Mutating a minibinder against a cupin type-2 domain-containing protein

The target is a cupin type-2 domain-containing protein from Actinomycetes.

Target sequence, possibly a single domain: MSLVMPAYPPYPPARYTGEKGEVSARLKRRDEPPNLELGGTKYHYLATQKTTDGDFGLYRVDIAPAGGGPGPHFHKTMSESFFVLSGSMRMHDGRDWVDASAGDYLYVPPGGVHGFRNESDQPASILILFAPGAPREDYFEGFPGLADMTDDQRREFFVAHDNFWVQ

Starting binder sequence: SDSDSDFERDQKRIAMLQAEMAKIRKQLKKLDDDGDDGKKGKKKRAKLQKVLQKLKLQFYRIFFG

Predicted starting complex, target first:
Amino acid sequence: MSLVMPAYPPYPPARYTGEKGEVSARLKRRDEPPNLELGGTKYHYLATQKTTDGDFGLYRVDIAPAGGGPGPHFHKTMSESFFVLSGSMRMHDGRDWVDASAGDYLYVPPGGVHGFRNESDQPASILILFAPGAPREDYFEGFPGLADMTDDQRREFFVAHDNFWVQ
Amino acid sequence: SDSDSDFERDQKRIAMLQAEMAKIRKQLKKLDDDGDDGKKGKKKRAKLQKVLQKLKLQFYRIFFG
């Protein structure tokens, strides 16, 4: 019988059942080339649905000066977080466009209306986190083809990628 | 009107860009149909292709930065 039993909050069930640790960490350097570049905006796929076994996706987006960005929209399958690494951002919080700068964080639960854009004449850089993971690479990689889609094809594209614009 | 939503503004801009791209595509098709492969035709085709690329970039930026 133990003399003292400390109480700790329970953790979820184990996801690793081996007895020894593994060499499995994957480092991605800051200056590795982007996975996608469009109009001077660079997308770095830091962690994806595939590399995290569905846990999350994490992307660094380096947005060109006056780079714009999406207006108000929401997602049904995932939460989305934004962390500003550098520069200035305009972020829609579902009610208003607000200014955000380095160190600022926006959490958007599923169904949360949001948007972001770089309206400044300087570059901006953000981290975007999706949880759980989703195939967002296919969404980003579809952007070059938007101008060649019909209206029906574009509507299908956005719905298929869990993107619902607000009127 | 001043009460237009971001969605409605974006839809109007989409329609304007689609119309402009259609004009450029028609001009490119006419150059191809006329078979103008000389220096003049190549320069005109290249200029129209640059305009089309710029319009496609504006189109993409409506949805993403």

All structures and binding effects described here are computed predictions, not measurements.

Problem 1. Tell me plainly whether the binder mutation F63L is predicted to help or harm binding.

Solution. Neither, really. Binder F63 rests against target L146, R154, F158 and W165. Leucine loses R154 but keeps the hydrophobic partners, which suggests that they do not require an aromatic ring. Binder R61 also gains a backbone-to-backbone hydrogen bond with target G69. The starting design remains the running best.

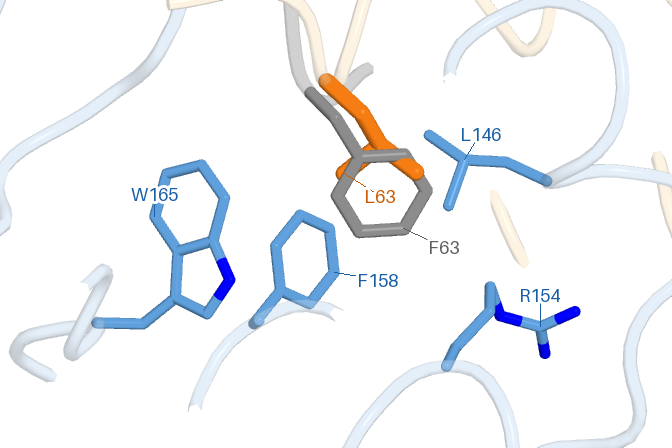
F63L is shown with the old side chain in gray, the new one in orange, and target L146, R154, F158 and W165 in blue. Here and below, any dashes link polar atoms that lie close in one sampled model; some don't hold up in repeat predictions, and the text doesn't count them.

Problem 2. If the binder carried D6F, would its predicted binding get stronger?

Solution. No, it would stay about the same. D6, in the binder's first helix, only grazes target W97. Phenylalanine lies against target R117, but that contact brings no clear advantage, and the mutation is not kept.

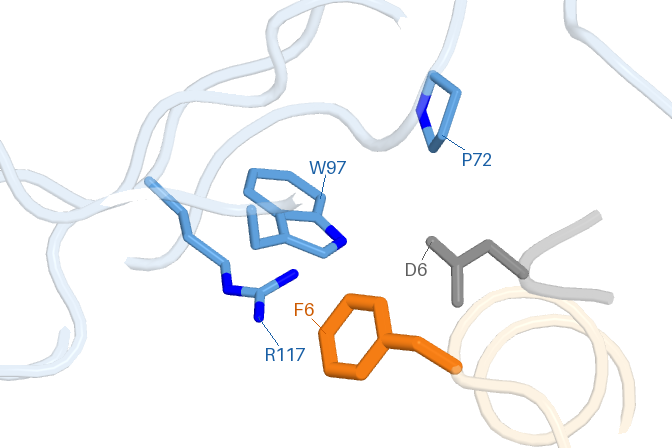
D6F is shown with target P72, W97 and R117.

Problem 3. Would the F63E variant be preferred over the running best for engaging the target?

Solution. No, the running best is predicted to bind better. The variant has no reliable modelled pose, so its contacts are unknown. A charged glutamate is probably a poor replacement for a ring lying against hydrophobic target L146, F158 and W165, even with target R154 nearby.

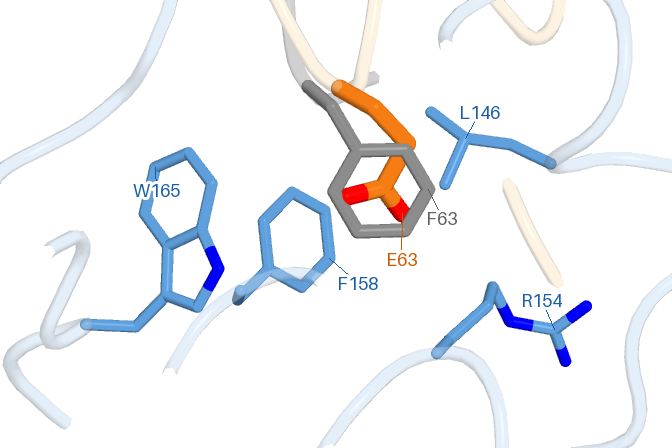
F63E is shown with target L146, R154, F158 and W165.

Problem 4. Is the K56E variant predicted to be better, worse or the same as the running best for binding?

Solution. Worse. K56, in the binder's second helix, touches target A147 and forms a salt bridge with target D148. The variant cannot be placed with confidence, but reversing the charge would be expected to turn that attraction into repulsion.

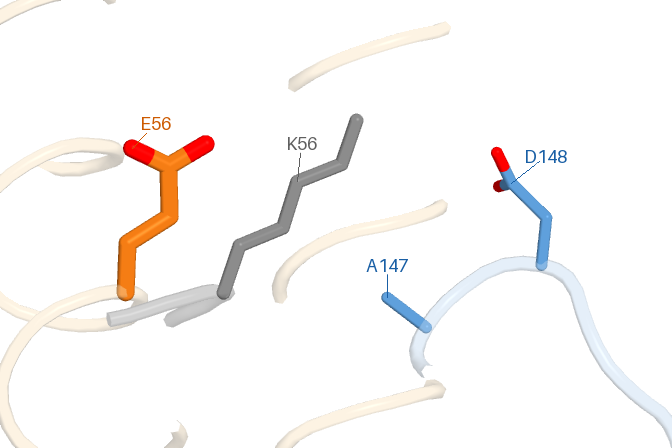
K56E is shown with target A147 and D148.

Problem 5. How is predicted binding affected by M21Y?

Solution. It isn't, really. M21, in the binder's first helix, sits against target A147. Tyrosine keeps that contact and adds packing and a hydrogen bond with target D148. Meanwhile, binder F59 loses contact with target L146 and R154, so the gains and losses may cancel. Methionine stays.

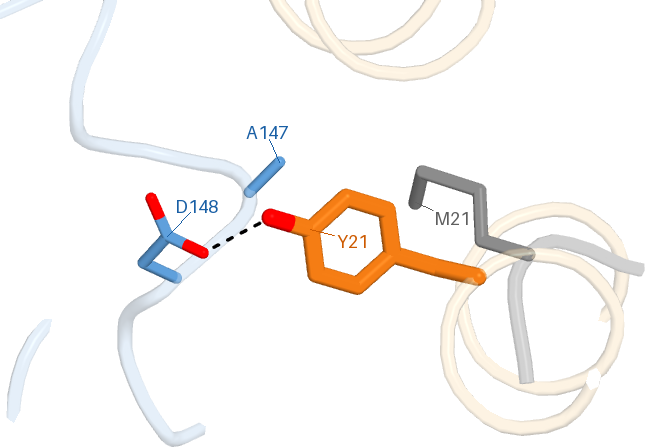
M21Y is shown with target A147 and D148.

Problem 6. Tell me plainly whether K56Q is expected to help or harm binding.

Solution. It harms predicted binding. Neutral glutamine cannot reproduce the lysine's salt bridge to target D148, and no dependable pose emerges. Together with K56E, this suggests that the positive charge itself matters, since avoiding repulsion is not enough.

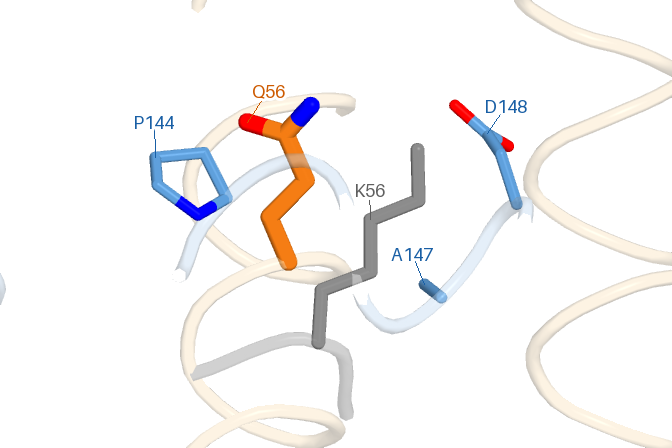
K56Q is shown with target P144, A147 and D148.

Problem 7. If the binder carried I62F, would its modelled binding get stronger?

Solution. Yes, it would. I62, in the binder's second helix, only brushes target G69. Phenylalanine also reaches target P70, G71 and W165, but all these contacts are light.

The binder as a whole shifts, and its S3 gains a hydrogen bond to target H92. Binder Y60 trades a hydrogen bond to target Y43 for packing against target P144 and a hydrogen bond to that residue's backbone. Binder Q18 loses its hydrogen bond to target D151. The benefit may come from this repositioning, though no single contact explains it. I62F joins the running best.

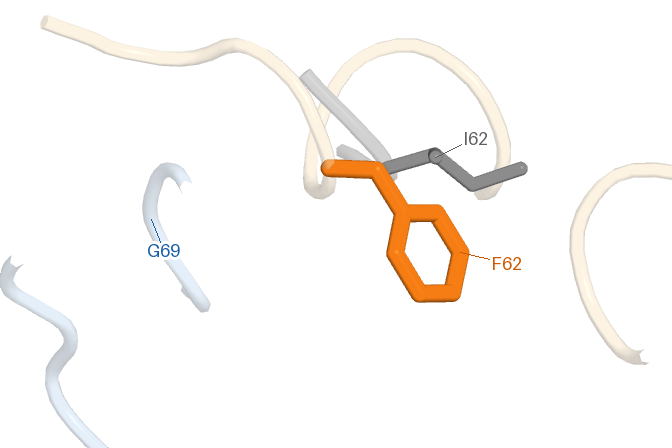
I62F is shown with target G69.

Problem 8. Would the D2L variant be preferred over the running best for engaging the target?

Solution. No; neither is predicted to bind better. Position 2 lies in the binder's N-terminal loop, where neither aspartate nor leucine holds a lasting contact with the target. The mutation is not kept.

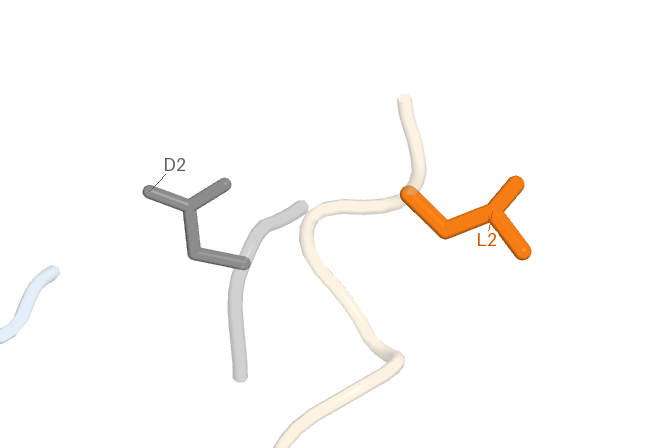
D2L is shown with the old binder laid onto the new pose and no target residue near enough to draw.

Problem 9. Is the F63V variant better, worse or the same as the running best in predicted binding?

Solution. Far worse. In the running best, binder F63 lies against target L146, F158 and W165, whereas the valine variant has no trustworthy pose. Leucine is tolerated in the starting design, so hydrophobicity alone seems insufficient. Valine may be too short, and its beta-branched shape is less suited to a helix.

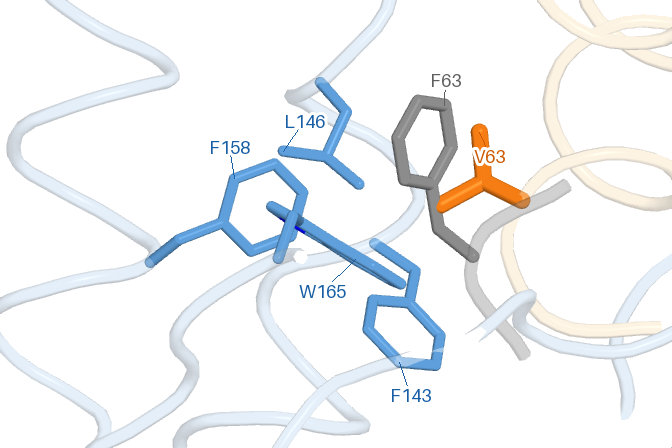
F63V is shown with target F143, L146, F158 and W165.

Problem 10. How is computed binding affected by F59A?

Solution. Negatively, and by a large margin. F59, in the binder's second helix, presses against target L146, A147 and R154. With alanine, the binder's placement is uncertain. A methyl group probably cannot cover the helical target surface that the ring spans.

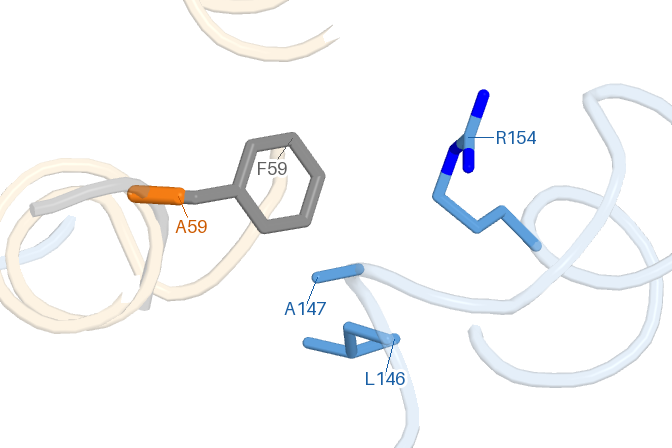
F59A is shown with target L146, A147 and R154.

Problem 11. Tell me plainly whether S1M is predicted to help or harm binding.

Solution. Neither, really. At the binder's N-terminus, neither serine nor methionine engages the target consistently. The hydrogen bond from binder S3 to target H92 disappears without evident cost, suggesting that it contributes little. Serine stays.

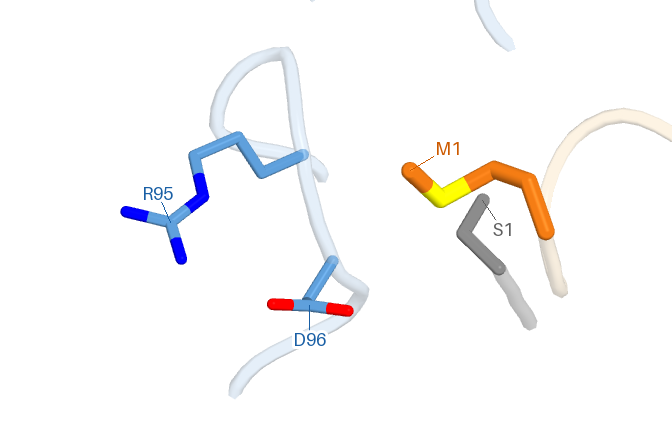
S1M is shown with target R95 and D96.

Problem 12. If the binder carried F64M, would its predicted binding get stronger?

Solution. Yes, it would. F64, in the loop after the binder's second helix, contacts target T41, G69 and F143. Methionine keeps T41 and F143, gives up G69, and reaches target L38 and Y43. Its flexible chain may fit this largely hydrophobic patch better than a rigid ring does. The gain comes even though binder Y60 loses its hydrogen bond to the backbone of target P144 and its contact with target A147. F64M is carried forward with I62F.

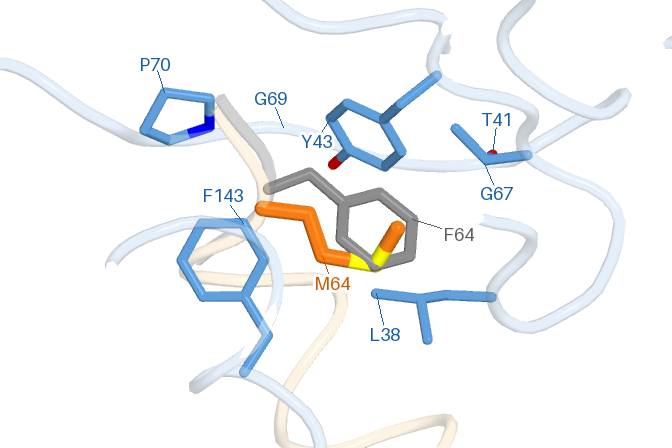
F64M is shown with target L38, T41, Y43, G69 and F143.

Problem 13. Would the Y60I variant be preferred over the running best for engaging the target?

Solution. Yes, it is predicted to bind better. Y60, in the binder's second helix, meets target L38, F143, P144 and L146, while isoleucine keeps only F143 and P144. The contacts alone do not explain the gain. With the tyrosine no longer hydrogen-bonded to the target, a smaller nonpolar side chain may simply fit more easily. Y60I joins the running best.

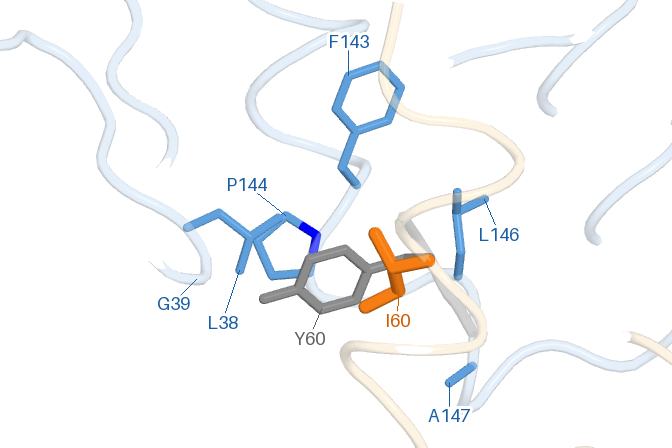
Y60I is shown with target L38, F143, P144 and L146.

Problem 14. Is the F7D variant expected to be better, worse or the same as the running best for binding?

Solution. About the same. F7, in the binder's first helix, leans on target Q167, and aspartate touches target P72 instead. Tolerance of such different chemistry suggests that the ring contributes little. The mutation is not kept.

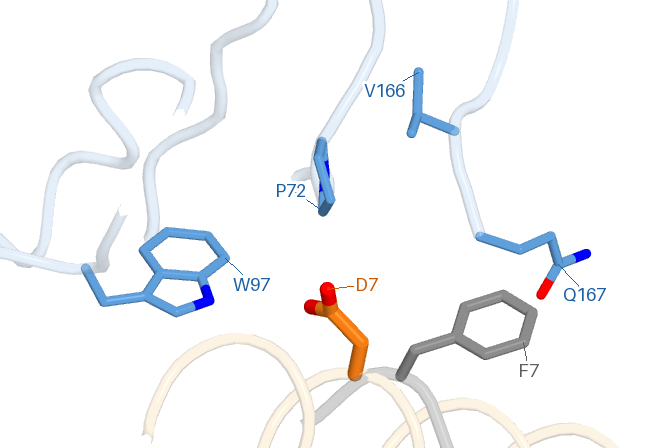
F7D is shown with target P72, W97, V166 and Q167.

Problem 15. How is modelled binding affected by R61S?

Solution. It isn't, really. R61, in the binder's second helix, hydrogen-bonds to the backbone of target G39 and rests against target G67. Serine loses these contacts but preserves the backbone-to-backbone hydrogen bond with target G69. The long side chain appears dispensable, though the running best retains it.

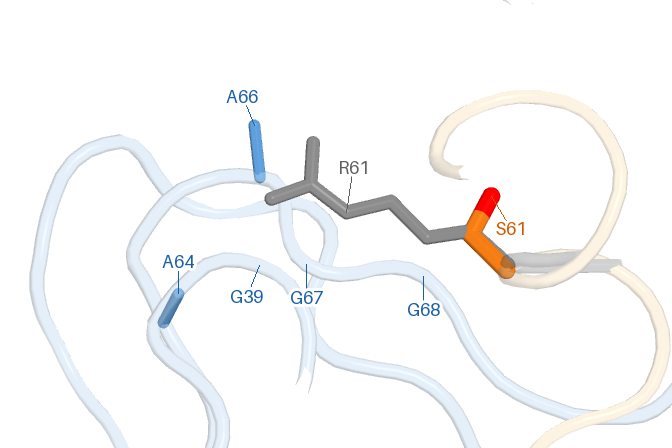
R61S is shown with target G39, A64, A66, G67 and G68.

Problem 16. Tell me plainly whether F63S is expected to help or harm binding.

Solution. It harms predicted binding. Serine still touches target F158 but loses the ring's contacts with target L146 and W165. A small polar side chain probably leaves this hydrophobic patch poorly covered. Binder D2 also comes near the like-charged target D96, which may add repulsion.

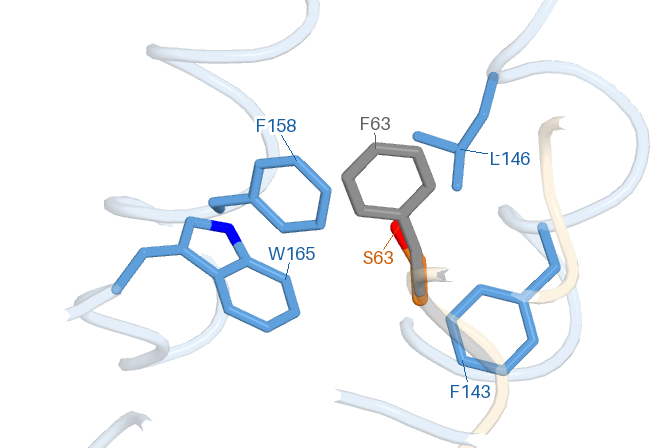
F63S is shown with target F143, L146, F158 and W165.

Problem 17. If the binder carried F7Y, would its predicted binding get stronger?

Solution. No, it would stay about the same. Either ring lies against target Q167, and the added hydroxyl makes no new contact. Phenylalanine stays.

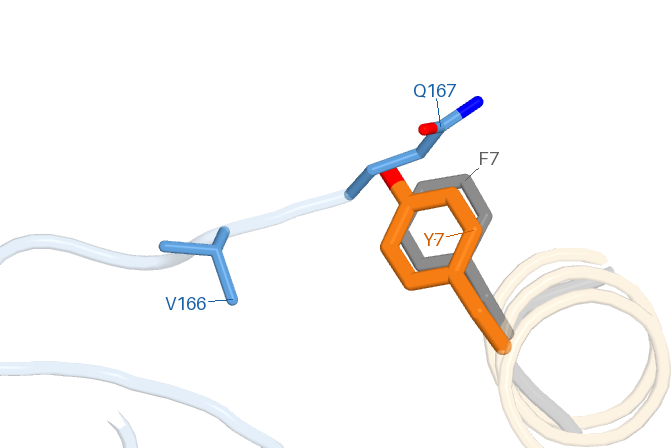
F7Y is shown with target V166 and Q167.

The best design across these trials carries Y60I, I62F and F64M. It is predicted to bind far better than the starting design, and its interface is modelled with confidence.

Final binder sequence: SDSDSDFERDQKRIAMLQAEMAKIRKQLKKLDDDGDDGKKGKKKRAKLQKVLQKLKLQFIRFFMG

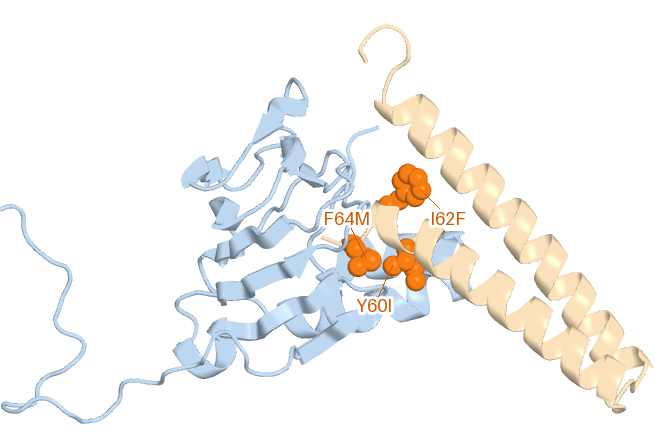
The whole final complex is shown with the target in pale blue, the binder in pale orange, and the side chains that differ from the start as orange spheres.

The predictions favor an interface carried by the binder's second helix and the loop just after it. They favor keeping binder F59 against target L146, A147 and R154, and a large hydrophobic side chain at binder position 63 against target L146, F158 and W165. Phenylalanine serves there, as does leucine in the starting design. Binder position 56 favors lysine, apparently for its salt bridge to target D148.

Around these anchors, fit seems to matter more than bulk. The predictions prefer isoleucine at binder position 60 against target F143 and P144, phenylalanine at 62 beside the target's G69 to G71 loop, and methionine at 64 against target L38, T41, Y43 and F143. These gains build on one another in the order I62F, F64M, Y60I, so the later ones may depend on the earlier.

The mutations tried at binder positions 1, 2, 6, 7, 21 and 61 make little predicted difference, even when they add a contact. The changes to avoid, by these predictions, are removing or reversing the positive charge at 56, cutting 59 down to alanine, and placing a short or negatively charged side chain at 63.